# Exploring a minibinder for a BlaI/MecI/CopY family regulator

The target is a BlaI/MecI/CopY family transcriptional regulator from unclassified Lachnospiraceae.

Target sequence: MEHEKLFEGEYRFMQVIWENAPVNSGRLVELCDKAFGWKKSTTYTMIKKMTEKGYIENNNATISVLIGRDQAEKEATVDFVDKTFGGSFFDMFAAFYGGKKISEEEALELKKLIDEYKEK

Starting binder: SELEKKVEELKKELEERISGMPELRKKFKKVVEKAKSPEQALNILKVFKKALETGNIFVAINLAAKFVASQ

Predicted starting complex, target first:
């Protein structure tokens, strides 16, 4: 991939930025406190980290986005499925059926969904 | 019914945990509303809870949205 992966806490942080950018860093501190209960120092550490990873830039305390939500979400999807379902998109979608045995028809529908998702 | 009560309880729990993310909450509500049954809604919500604990709930909601749209 083009840049380092977002860990879960970093992705949560980026959700706030994608919803509010361009945003002043002081305001971002307030937003992250409200959303996550983060201390000011945590938010500033994350700003530095996301800047170093190439996701945002900080210009005179104004935070702007370098990597958009769609690109980062695609990368995060692969990571989530890898960590939670052992890389199996099939197992991930099958969980919506409750982990029950899936009919041949249901398995075919899931395969279509997985193929459609991957073609993006 | 007992199933519907479980769905509502878990839905409320998860809504509180994403309350600071209004766009995500909107998508969450739409996905749950499009579930074919209370049983499917519960299964979806269980995946969302797991994603909050061990992964990325934004991703789980996006995937569930594709799932309900495909049915």
């Amino acid at each position: 991939m083009e840049h380092e992966k977002l860990f879960e806490g970093e992705y949560r942080f980026m959700q706030v930025i994608w919803e509010n950018a361009p945003v002043n860093s002081g305001r971002l501190v307030e937003l992250c406190d409200k959303a996550f209960g983060w201390k000011k120092s945590t938010t500033y550490t994350m700003i530095k980290k996301m800047t170093e990873k190439g996701y945002i830039e900080n210009n005179n305390a104004t935070i702007s986005v370098l990597i958009g939500r769609d690109q980062a979400e695609k990368e995060a999807t692969v990571d989530f499925v890898d960590k939670t379902f052992g890389g199996s998109f099939f197992d991930m979608f099958a969980a919506f059926y409750g982990g029950k045995k899936i009919s041949e028809e249901e398995a075919l529908e899931l395969k279509k969904l997985i193929d459609e998702y991957k073609e993006k | 019914s007992e199933l519907e009560k479980k769905v509502e309880e878990l839905k409320k729990e998860l809504e509180e945990r994403i309350s600071g993310m209004p766009e995500l909450r909107k998508k969450f509500k739409k996905v749950v509303e499009k579930a074919k049954s209370p049983e499917q809604a519960l299964n979806i919500l269980k995946v969302f809870k797991k994603a909050l604990e061990t992964g990325n709930i934004f991703v789980a909601i996006n995937l569930a949205a594709k799932f309900v749209a495909s049915q």

All structures and binding outcomes here are computed, and none has been tested experimentally.

## 1. V47K/L52D/F58M

How does V47K/L52D/F58M affect recognition of the target?

Prediction: Recognition suffers badly against the starting binder, our first baseline, and no reliable pose emerges. In the baseline, binder V47 rests on target F96, L52 grazes target E8, and F58 lies against target Y11 and R12. Putting lysine against a phenylalanine and aspartate near a glutamate may both be costly.

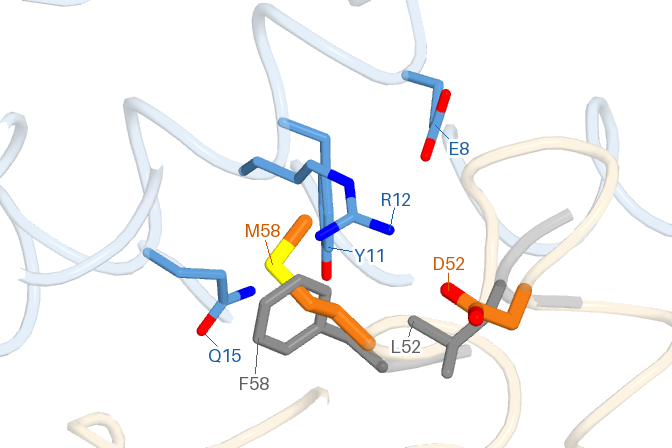
F58M and L52D overlaid on the baseline pose near target E8, Y11 and R12, with old side chains gray, new ones orange and target residues blue. Only one of the repeated predictions is pictured each time, with dashes for its possible hydrogen bonds; the text follows the consensus of the predictions, so the two can differ.

## 2. L24W/V59I/F67M

Does L24W/V59I/F67M cost us any binding?

Prediction: Yes, a great deal, and the binder cannot be placed confidently. Binder L24 has no stable contact, but on helix 4, V59 meets target A76, T77 and F80, while F67 nestles among target F93, F96, Y97, L110 and L113. Flexible methionine may fill that hydrophobic pocket less well than a ring.

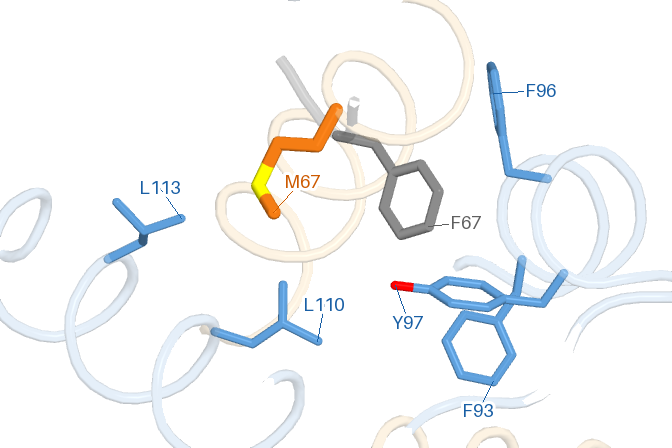
F67M beside target F93, F96, Y97, L110 and L113.

## 3. M21E/N56Q/F58W

M21E/N56Q/F58W binds better than the baseline: agree or disagree?

Prediction: Agree, it binds better and becomes the baseline. Binder loop position 21, previously without a lasting contact, now touches target E8 and forms a salt bridge with R12. Q56 reaches target K5, and its backbone hydrogen-bonds to E8.

The larger W58 gives up target R12 but spans L6, E8, Y11, E73 and A76, and hydrogen-bonds to the L6 backbone. Elsewhere, binder N62 gains a bond to target Y11, while L63 loses target F93. All three swaps add contacts, so none earns sole credit.

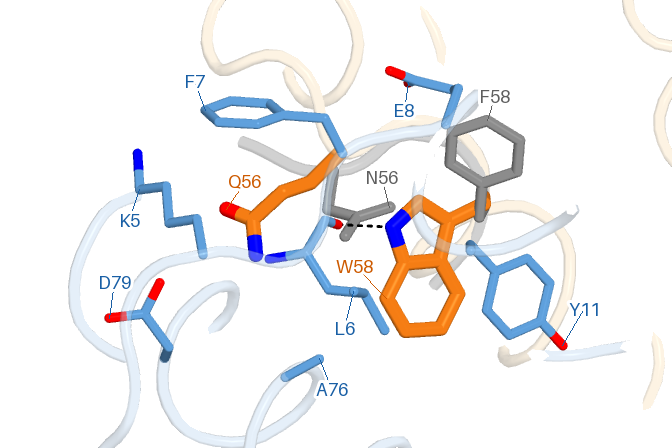
F58W and N56Q near target K5, L6, E8 and Y11, with the old binder overlaid on the new pose.

## 4. E33A/I44M

Up, down or flat: binding after E33A/I44M?

Prediction: Up, and both swaps carry forward. Binder position 33 stays out of the interface, and M44 on helix 3 leans on target F96 just as isoleucine did. Binder L63 recovers target F93, but the contacts otherwise explain little.

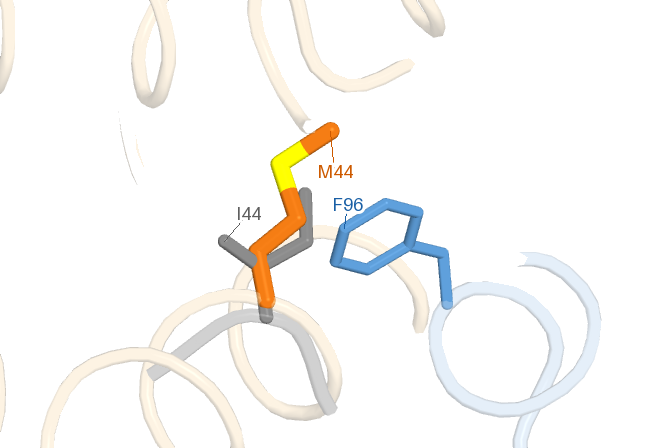
I44M beside target F96.

## 5. L63Y/F67M

What does L63Y/F67M do to recognition?

Prediction: Recognition falls sharply. Binder L63 fits among target T77, F80, M92, F93 and Y117. Tyrosine keeps only M92 of these, shifting toward F96 and L113. M67 retains target F96 and Y97 but loses F93, L110 and L113. Tyrosine may be too bulky for one site and methionine too slender for the other.

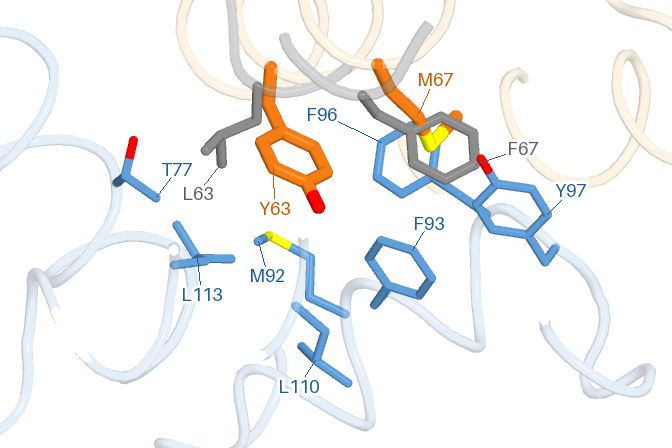
L63Y and F67M among target M92, F93, F96, Y97 and L113.

## 6. N43V/K66L

Is there a binding price for N43V/K66L?

Prediction: Yes, a steep one, with no dependable pose. Binder N43 hydrogen-bonds to the backbone of target F96, which valine's side chain cannot do. Binder K66 lies along target Y117, and branched leucine may not reproduce that fit.

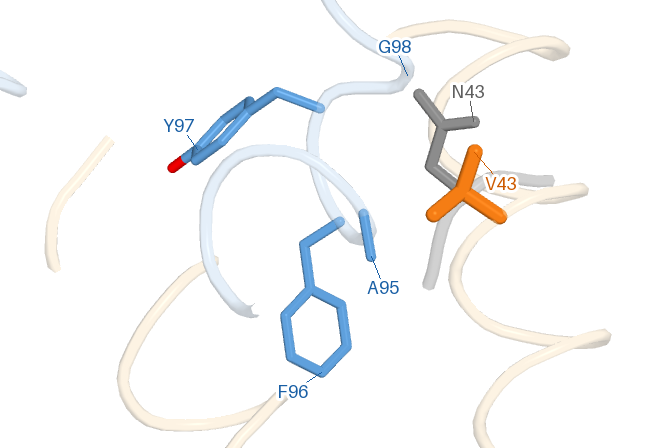
N43V near target A95, F96, Y97 and G98.

## 7. V47M/N62K

Would you agree that V47M/N62K outbinds the baseline?

Prediction: Disagree; it binds far worse. Binder M47 keeps valine's partners, target F85 and F96. K62 trades asparagine's hydrogen bond to target Y11 for a salt bridge with E73. Meanwhile, binder E21 and N43 lose their bonds to the target backbone, and L63 loses target F93. The new charge pair apparently cannot offset those losses.

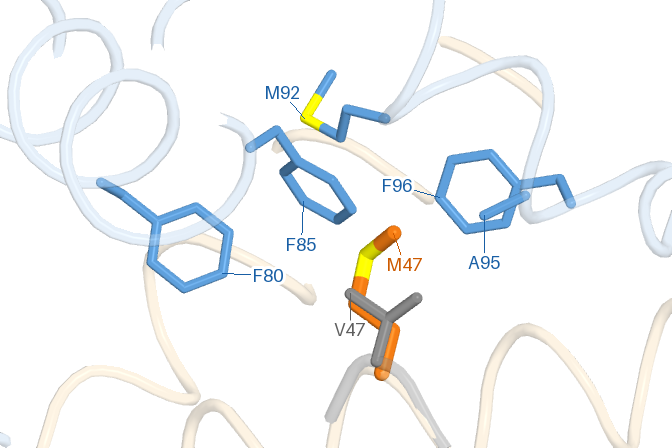
V47M among target F80, F85 and F96.

## 8. G20M/V47E

With G20M/V47E, does binding rise, fall or hold?

Prediction: It falls a long way, leaving no trustworthy pose. Binder G20 only brushes target R12, though its loop may need glycine's flexibility. V47E puts a charge where valine meets target F85 and F96, a nonpolar surface likely to suit glutamate poorly.

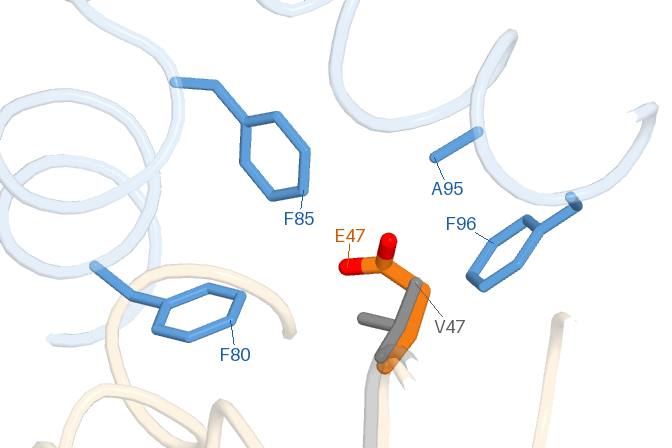
V47E overlaid on the baseline pose near target F85 and F96.

## 9. E21Y/A51I/I57R

How well does the E21Y/A51I/I57R mutant recognise the target?

Prediction: Much less well, and its placement is uncertain. Tyrosine cannot keep binder E21's salt bridge to target R12. Isoleucine may crowd target F80, which the small binder A51 touches. Binder I57 sits against target E8 and bonds to it through its backbone, an arrangement arginine could disturb.

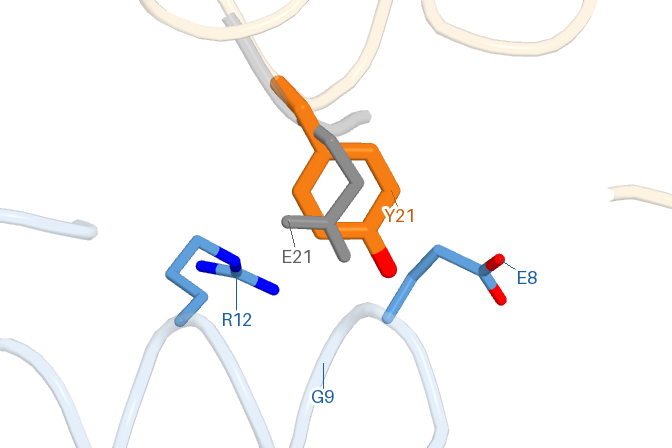
E21Y overlaid on the baseline pose near target E8, G9 and R12.

## 10. E21H/Q56I

Do we give up binding with E21H/Q56I?

Prediction: Yes, a lot, and no convincing pose appears. Histidine lacks the negative charge that pairs binder E21 with target R12. Binder Q56 touches target K5 and bonds to E8 through its backbone, and branched isoleucine might distort that loop.

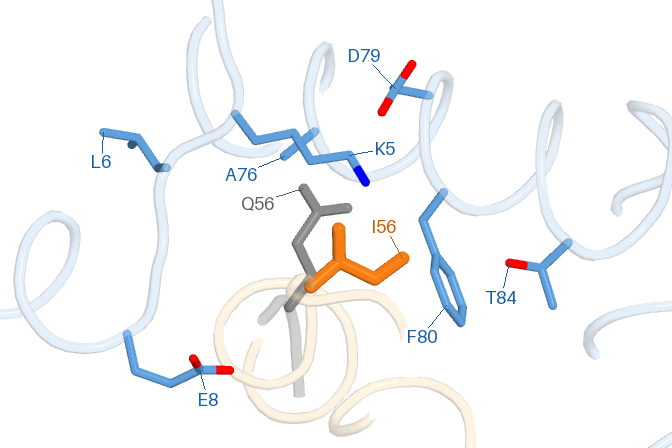
Q56I overlaid on the baseline pose near target K5, L6 and E8.

## 11. L24E/N43A/L63E

The claim is that L24E/N43A/L63E beats the baseline. Does it stand?

Prediction: No, it binds far worse. Binder position 24 loses target E8, perhaps through charge repulsion, and A43 loses the hydrogen bond to the target F96 backbone. E63 hydrogen-bonds to target T77 and Y117 but abandons F80 and F93. Those bonds probably cannot repay burying a charge in a hydrophobic site.

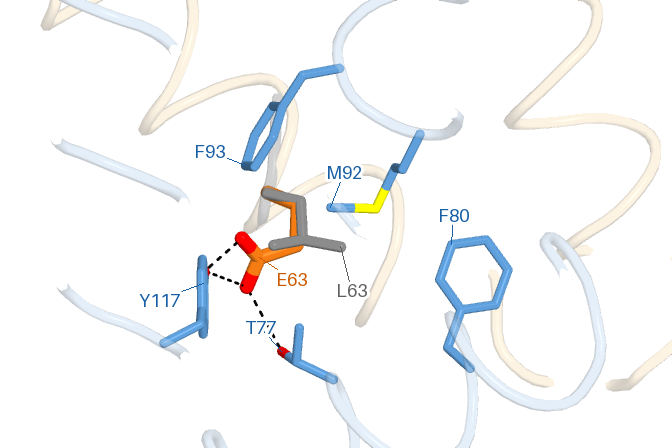
L63E among target T77, F80, M92, F93 and Y117.

## 12. E39L/V59I/L63Q

Which way does binding move after E39L/V59I/L63Q?

Prediction: Far down. Binder position 39 exchanges its salt bridge to target K100 for contact with G98. I59 keeps valine's partners and adds target E73. Q63 hydrogen-bonds to target T77 but loses F80, F93 and Y117, suggesting that even a neutral polar side chain fits poorly here.

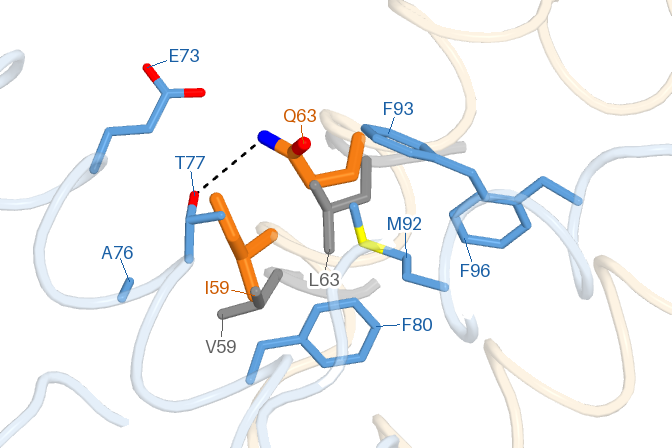
L63Q and V59I near target E73, T77, F80, M92 and F93.

## 13. E21M/W58E

What happens to recognition with E21M/W58E?

Prediction: It suffers greatly. Binder M21 loses the salt bridge to target R12 and hardly reaches E8. E58 holds none of tryptophan's contacts, plausibly because it is smaller and faces the acidic target E8 and E73. The backbone bonds from binder Q56 and I57 to target E8 disappear too.

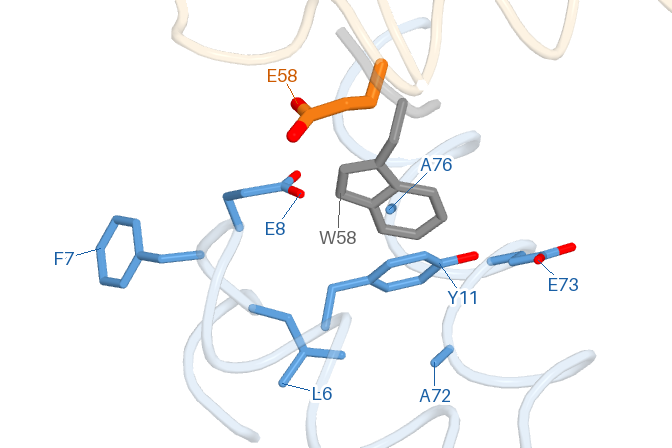
W58E near target L6, E8, Y11, E73 and A76.

## 14. S70A/Q71H

Does S70A/Q71H cost anything in binding?

Prediction: Yes, binding weakens. The binder's last two residues only skim the target in the baseline. Now A70 rests on target L113 and H71 hydrogen-bonds to Y97, while binder L63 loses target F93. The contacts do not clearly explain the decline.

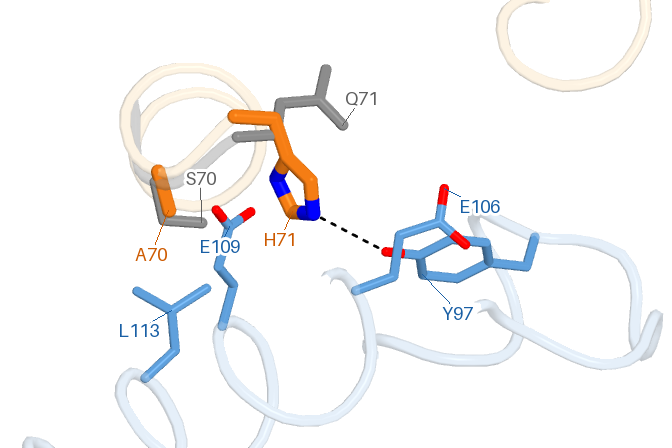
Q71H and S70A near target Y97, E109 and L113.

## 15. L24F/E39F

Agree or disagree: L24F/E39F is a better binder than the baseline?

Prediction: Disagree; it binds worse. Binder F24 touches target E8 as leucine did. F39 lies against target G98 and K100 but forfeits the K100 salt bridge. Binder E21 and Q56 also lose hydrogen bonds to target G9 and E8, respectively. Added bulk seems a poor substitute for these polar links.

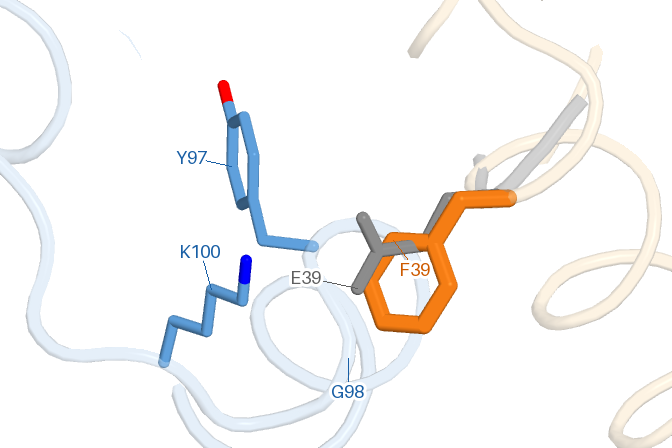
E39F near target Y97, G98 and K100.

## 16. A51G/F67Y

Is binding up, down or flat with A51G/F67Y?

Prediction: Up, making this mutant the baseline. Binder Y67 keeps all of phenylalanine's partners and adds a hydrogen bond to target Y97, while G51 eases away from target F80. Binder Q40 gains contact with target F96, and T54 gains a backbone bond to target K5. A hydroxyl added to an already fitting ring plausibly helps, though glycine may contribute too.

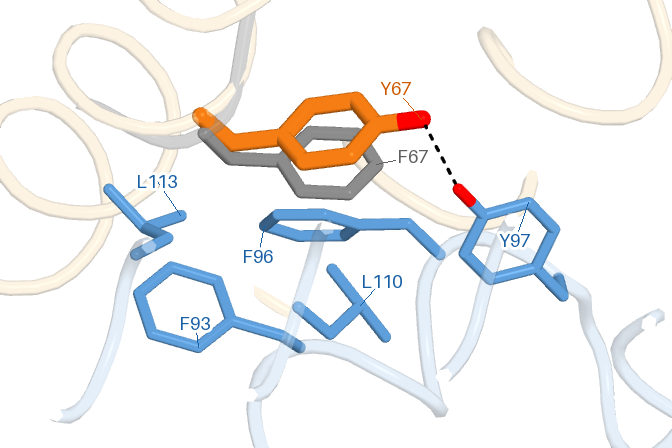
F67Y among target F93, F96, Y97, L110 and L113.

## 17. T54D/G55Q

How does recognition respond to T54D/G55Q?

Prediction: It drops steeply, with no credible pose. Binder T54 ends helix 3 with its backbone bond to target K5, and G55 passes lightly by target L6, F7 and E8. This turn may need a shape that glycine adopts more easily than glutamine.

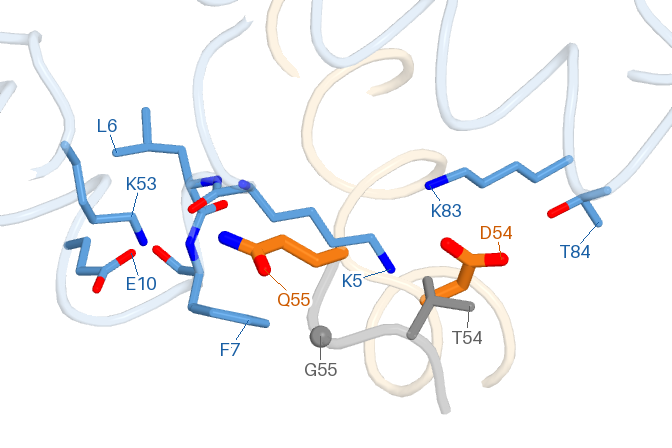
T54D and G55Q overlaid on the baseline pose near target K5, L6 and F7.

## What this target wants

The best design is mutant 16, carrying M21E/E33A/I44M/A51G/N56Q/F58W/F67Y. It is predicted to bind far better than the start, with a confidently modelled interface.

Final binder: SELEKKVEELKKELEERISGEPELRKKFKKVVAKAKSPEQALNMLKVFKKGLETGQIWVAINLAAKYVASQ

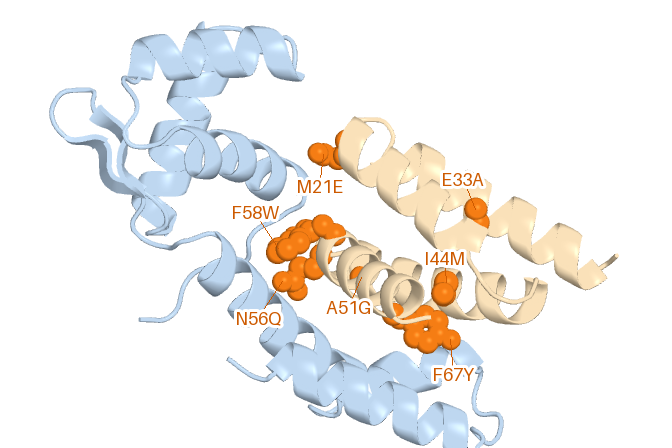
The final complex, with the target pale blue, the binder pale orange and side chains that differ from the start as orange spheres.

The predictions favor a hydrophobic center on binder helices 3 and 4. M44 and V47 cover target F96, V59 and A60 meet target F80, and L63 reaches between target F80, M92 and F93. Position 67 suits an aromatic ring, with tyrosine also bonding to target Y97.

Around that center, they favor binder W58 against target L6, E8 and Y11, and glutamates at 21 and 39 facing target R12 and K100. Binder N43 and N62 supply side-chain hydrogen bonds to target F96 and Y11, while the backbone from 54 to 57 holds target K5 and E8.

The predictions discourage charge at binder 47 or 58, polar or bulky replacements for L63, methionine at 67, loss of either salt bridge, and changes to the turn at 54 and 55. Every swap was tried alongside others, so these single-position preferences remain inferences.